User: The target is a GntR family transcriptional regulator from Peptococcus: MILIDQRSRVPIYEQIQENFEMLVLTGALKRDEQLPGVRTLAKELAINPNTIAKAYQLMEVAGIIYSLPGRGSFIALTADELRQRHRPQALQKFREVTFHLKEVGVAETEARAEVSRIYASPSEGRDKNDSRSESDEKI

The starting minibinder is: MSFYAELEAYRGDEEAFERFLREQLARLKKIRREALAAGEYSSNEVESQLIFFALLLWIFLRKKKARQ

In silico complex, binder last:
Amino acid sequence: MILIDQRSRVPIYEQIQENFEMLVLTGALKRDEQLPGVRTLAKELAINPNTIAKAYQLMEVAGIIYSLPGRGSFIALTADELRQRHRPQALQKFREVTFHLKEVGVAETEARAEVSRIYASPSEGRDKNDSRSESDEKI
Amino acid sequence: MSFYAELEAYRGDEEAFERFLREQLARLKKIRREALAAGEYSSNEVESQLIFFALLLWIFLRKKKARQ
């Protein structure tokens, strides 16, 4: 089952945005697909509609969704566009983690082996994405 | 198992997937209700996950209806 306590320190609006982005990345939402109306979603959840409205507003400012007056809100980006948007940030995080590995004495060969393990796995998360890797080490 | 790996496990069975989403919503609403009864505020994780699963259910039901 899904556990809910992994992200307690992340602001709520950031969590909502990350969840929407994951739906786009996985293909669950595609560009130009319509989102539920703010009032519809708020009523279904018994949540303050201002929370949902602000989340939609922030995603529109970020360019993740767009709104058409009288028609609603829609996904603005494809999965590929979203990946390109995230690429610089992901590379920066990788550089920061890699620097930390050097600080704690991880050898370059060990670090490269870990990268190779990760890239040998399927990237889509299909079929328990951590179990089907073919590794290049040894043989 | 991560949430996304669990989501993949339901990919071939629309009725099981809908049941899973409704169960997660019910579980989260129960957690929120219990926090409020204890005089606490619902956590950001509970609220963000409520929105997430409601959105998924809405998308799923809309796509299911469009295929009819």

How does it sit?

Expert: Mostly on its third helix. Binder I51 touches target I16, L45 and I47, while F52, L55, W58 and I59 cover a largely nonpolar patch including target L23, L29 and P36. From helix 2, K29 and R32 hydrogen-bond to the target backbone. All structures and binding effects here are computed, not measured, however plausible they look.

User: Taking that as the baseline, which way does I31Y/I51T shift affinity?

Expert: Downward, by prediction, and no reliable pose emerges. I31, in helix 2, only grazes target I4, whereas I51 sits among aliphatic side chains. A smaller, polar threonine may suit them poorly, but the trial cannot separate the swaps.

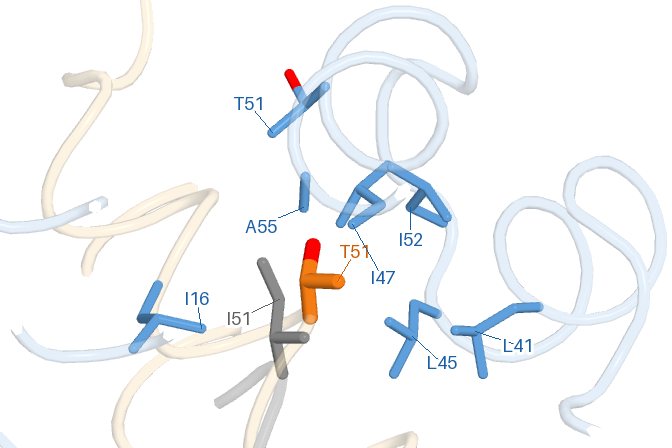
I51T near target I16, L45 and I47, with the old side chain gray, the new orange and target residues blue. Only one of the repeated predictions is pictured each time, with dashes for its possible hydrogen bonds; the text follows the consensus of the predictions, so the two can differ.

User: Does E8K, in helix 1, bind less well than the baseline?

Expert: No, about as well, in the model. Neither side chain holds a steady contact. The pose shifts, trading binder K29's backbone bond and packing on target M1 for a hydrogen bond from binder S48 to target N19.

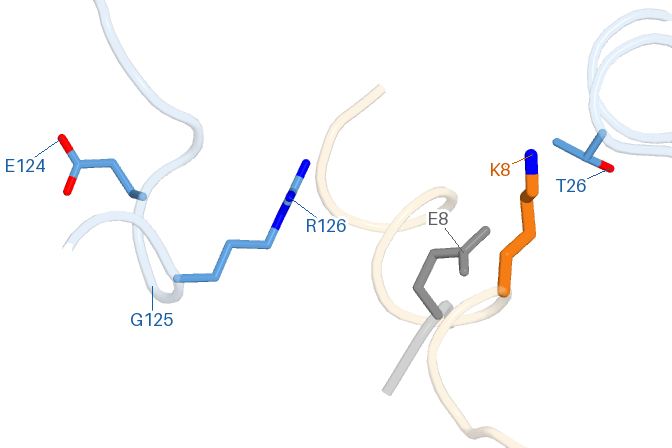
E8K with target T26, E124, G125 and R126.

User: Would Q24N/I31F, in helix 2, bind weaker or stronger?

Expert: Probably neither; the predictions are roughly equal. The old residues merely brush the target's N-terminal stretch and the new ones make no lasting contact, suggesting this edge contributes little.

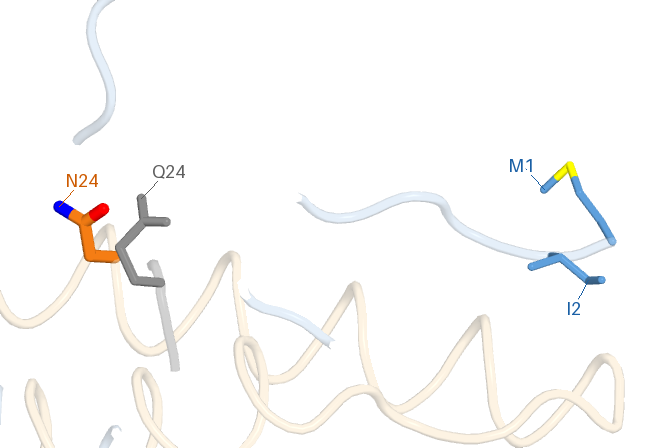
Q24N beside target M1 and I2.

User: Is the effect of E8D/L57M positive, negative or null?

Expert: Null, as computed. Position 8 stays unengaged, and in helix 3 methionine gives up leucine's faint touch on target E44. Binder K29's backbone bond also goes, at no evident cost.

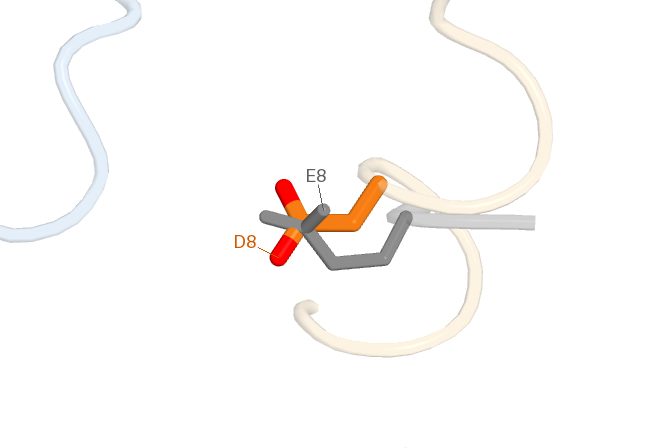
E8D, with the old binder laid onto the new pose and no target residue close enough to draw.

User: Which direction does L25W, in helix 2, move affinity?

Expert: It likely drops. Tryptophan rests on target L45, which leucine scarcely reaches, but binder L50 loses that same residue and K29 loses its bond to target E44. The bulky ring may displace its neighbours.

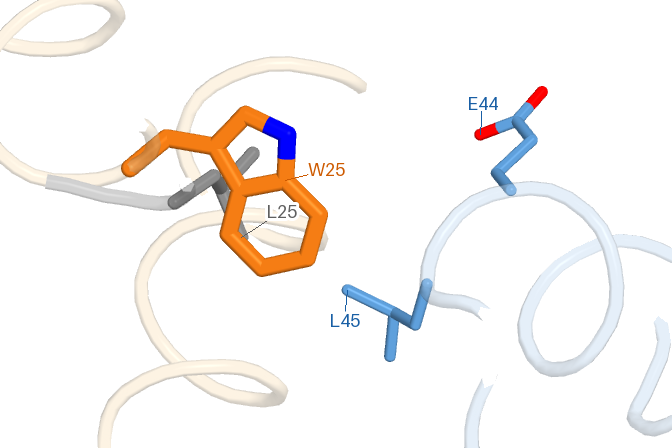
L25W beside target E44 and L45.

User: Does R32L/F52A bind less well?

Expert: Yes, far less well by prediction, with no dependable pose. Leucine cannot make R32's side-chain hydrogen bond to the backbone of target L45, and alanine lacks the ring that F52 lays against target N19 and L23. Either loss could be responsible.

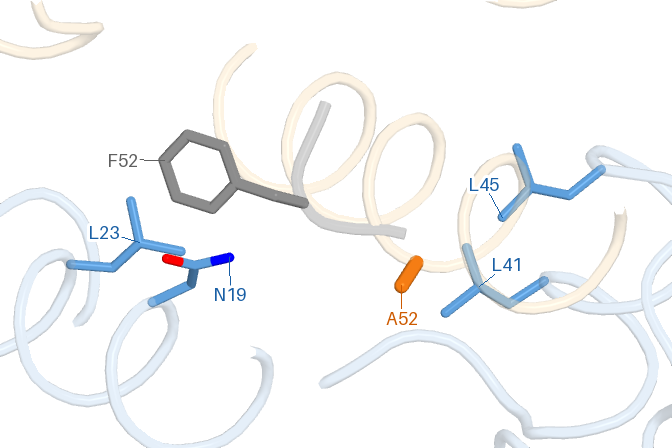
F52A, laid onto the earlier design's pose, with target N19, L23, L41 and L45.

User: Would F3Y/S48N be weaker or stronger?

Expert: Stronger, the model suggests, and it becomes the baseline. Position 3, in helix 1, has no steady contact either way. In helix 3, S48 hydrogen-bonds to target Q15; N48 bonds to Q15 through backbone and also to target N19, as suits a longer amide. The pose shifts, adding a salt bridge from binder K29 to target E44 and setting binder Y41 against target R9. Asparagine is the likelier contributor, though it is not tested alone.

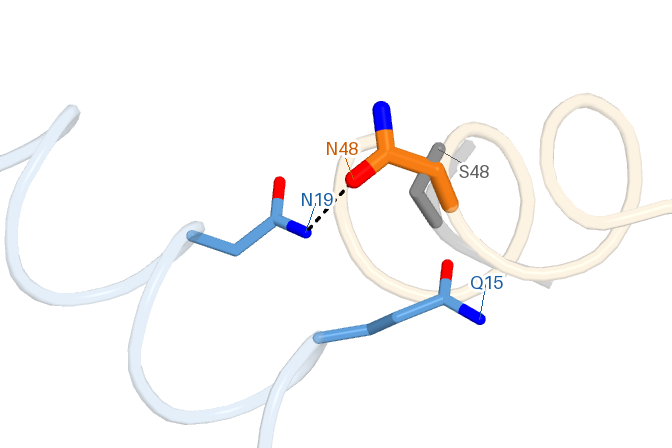
S48N with target Q15 and N19, the old binder laid onto the new pose.

User: Is L25H/N44P positive, negative or null?

Expert: Negative for predicted affinity. H25 retains little of leucine's packing on target E44, and binder K29 loses hold there too. N44, early in helix 3, bonds to the backbone of target S8 and V10; proline, which has no hydrogen-bond donor, only skims target Q15. Both swaps may cost something.

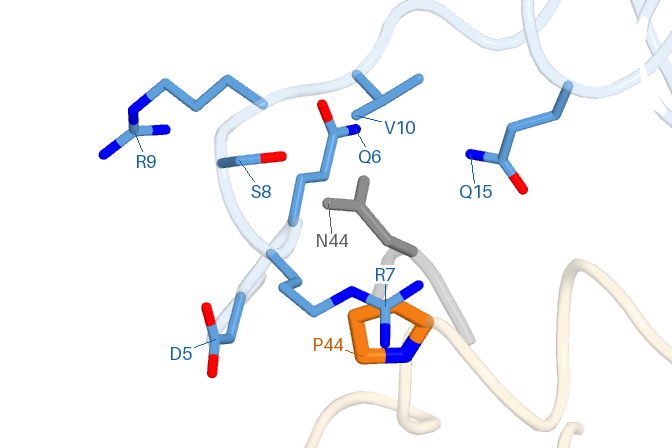
N44P with target D5 through V10 and Q15.

User: Which way does E47M, in helix 3, shift affinity?

Expert: Upward; affinity likely rises, and this is the new baseline. Glutamate lies against target I12, while methionine covers both I12 and Q15. A flexible, uncharged chain plausibly suits that isoleucine better than a carboxylate does. The pose also adjusts, bringing binder F52 onto target L23.

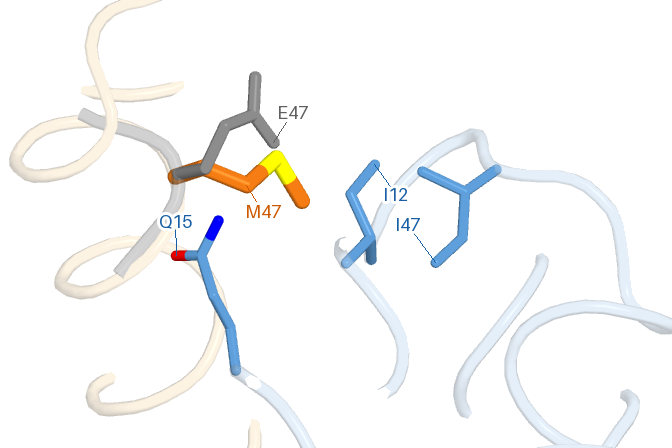
E47M with target I12, Q15 and I47.

User: Does Y4R/Y41E bind less well than that?

Expert: No, the prediction is about level. In helix 1, arginine keeps little of Y4's packing on target T26. In the loop before helix 3, Y41 lies on target L3 and R9; glutamate loses L3 but forms a salt bridge with R9, perhaps compensating.

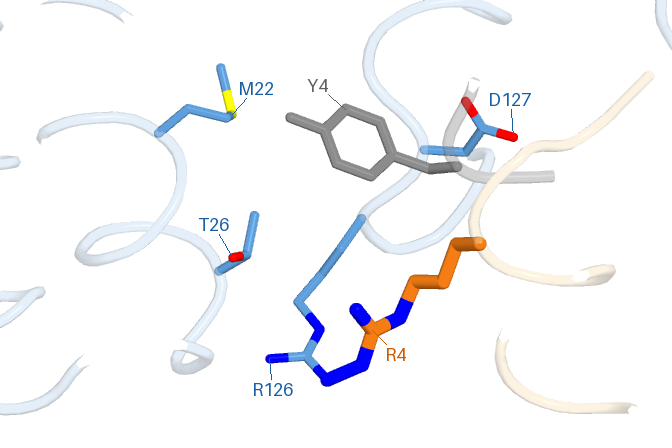
Y4R with target M22, T26, R126 and D127.

User: Would Y4R/K29R be weaker or stronger?

Expert: Probably neither, as modelled. R4 approaches the like-charged target K30 without an apparent penalty. R29 preserves lysine's salt bridge and backbone bond to target E44, so either positive side chain seems to serve.

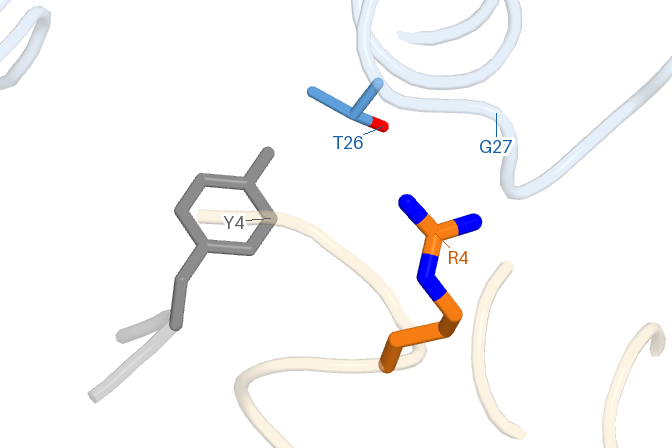
Y4R with target T26 and G27, the old binder laid onto the new pose.

User: Is E14D/Y41E positive, negative or null?

Expert: Strongly negative in the prediction, with a different pose. Position 14, in helix 2, has no stable contact before or after. E41 loses tyrosine's packing and this time finds no salt bridge. The contacts do not explain why it behaves differently here.

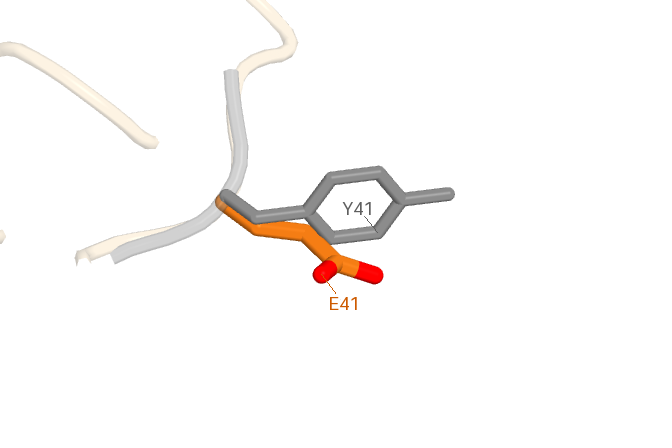
Y41E, with the old binder laid onto the new pose and no target residue within drawing range.

User: Which direction does R62Q, late in helix 3, take affinity?

Expert: Neither; it is likely unchanged. Neutral glutamine drops the salt bridge to target E33, which therefore looks dispensable.

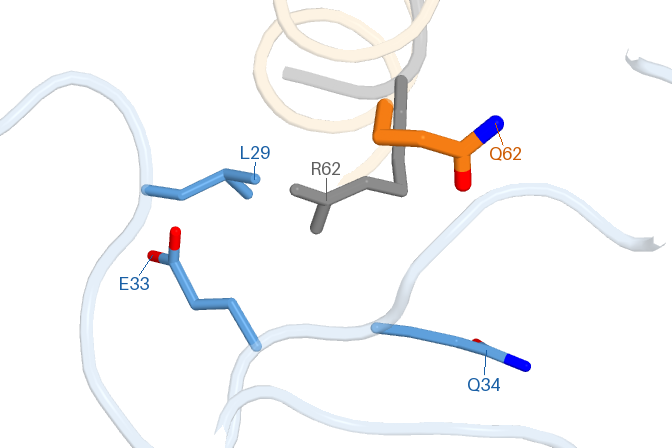
R62Q near target L29, E33 and Q34.

User: Does Y41E/Q49E bind less well?

Expert: Yes, it is expected to bind far less well. Unlike Q49, E49 in helix 3 reaches target I4 and Q6, but E41 makes no steady contact. As the pose shifts, binder M47 leaves target I12 and Q15, and N48 loses its Q15 bond. The new contacts apparently cannot replace these, though neither swap is isolated.

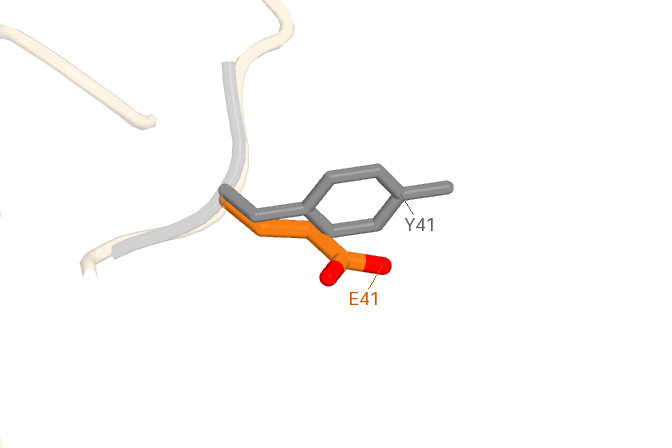
Y41E, the old binder laid onto the new pose, with no target residue near enough to show.

User: Would Y4R alone be weaker or stronger?

Expert: Roughly equal, by prediction. Tyrosine's contact with target T26 disappears while binder F52 picks up target M22, so the ring at position 4 seems optional.

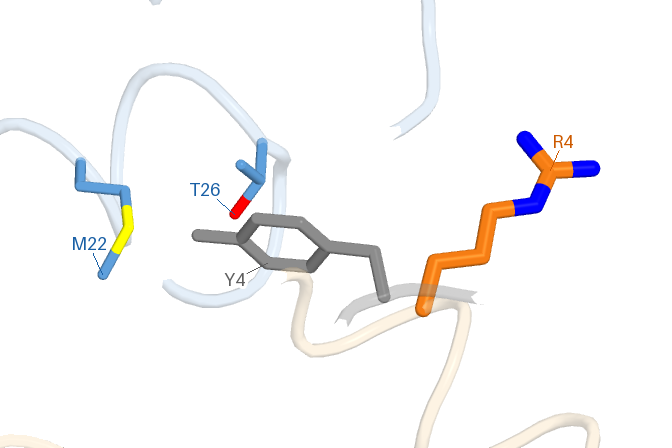
Y4R with target M22 and T26.

User: Is R62K positive, negative or null?

Expert: Null, in the model. Lysine keeps the charge but misses target E33 and just grazes Q34. As with glutamine, losing the bridge appears to matter little.

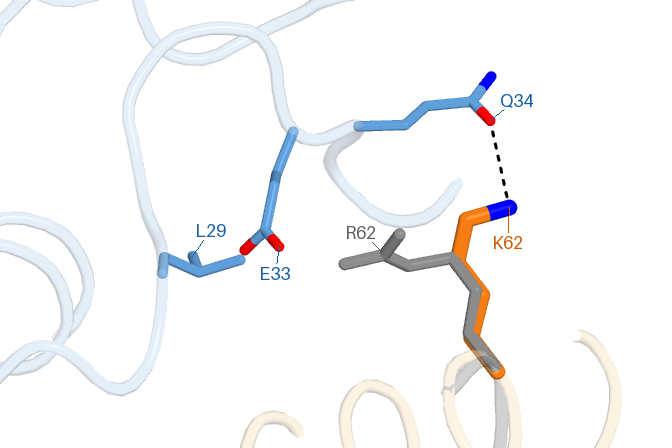
R62K near target L29, E33 and Q34.

User: Which design is best overall?

Expert: The one carrying F3Y/E47M/S48N, with a confidently modelled interface and predicted binding far better than the start: MSYYAELEAYRGDEEAFERFLREQLARLKKIRREALAAGEYSSNEVMNQLIFFALLLWIFLRKKKARQ

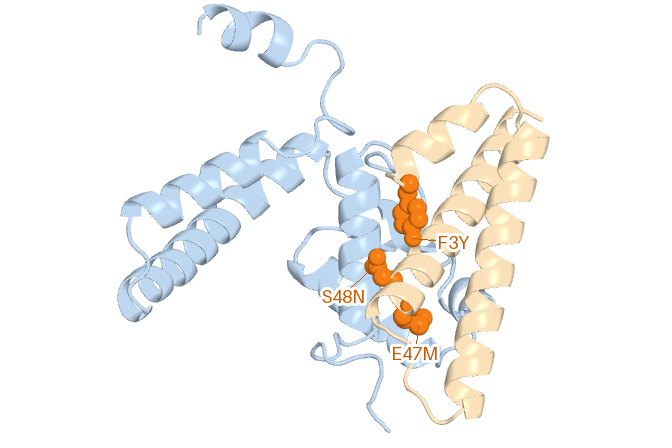
The final complex, target pale blue and binder pale orange, with side chains that differ from the start as orange spheres.

User: What does this target want from a binder?

Expert: The predictions favor a helix with a nonpolar face: binder I51, F52, L55, W58 and I59 across target I16, F20, L23, L29, P36 and L45. Beside it, they favor methionine at 47 against target I12 and Q15, the only gain traced to a single swap, and probably asparagine at 48 for target Q15 and N19. Binder N44 and R32 supply hydrogen bonds to the target backbone, and lysine or arginine at 29 pairs with target E44. Binder positions 4, 8 and 62 tolerate the swaps tried.

Avoid tryptophan at 25, and treat glutamate at 41 as a risk, since it holds level only when it bridges to target R9. Shrinking I51 or F52, replacing R32, and placing histidine at 25 or proline at 44 are also suspect, although each is tested only alongside another swap.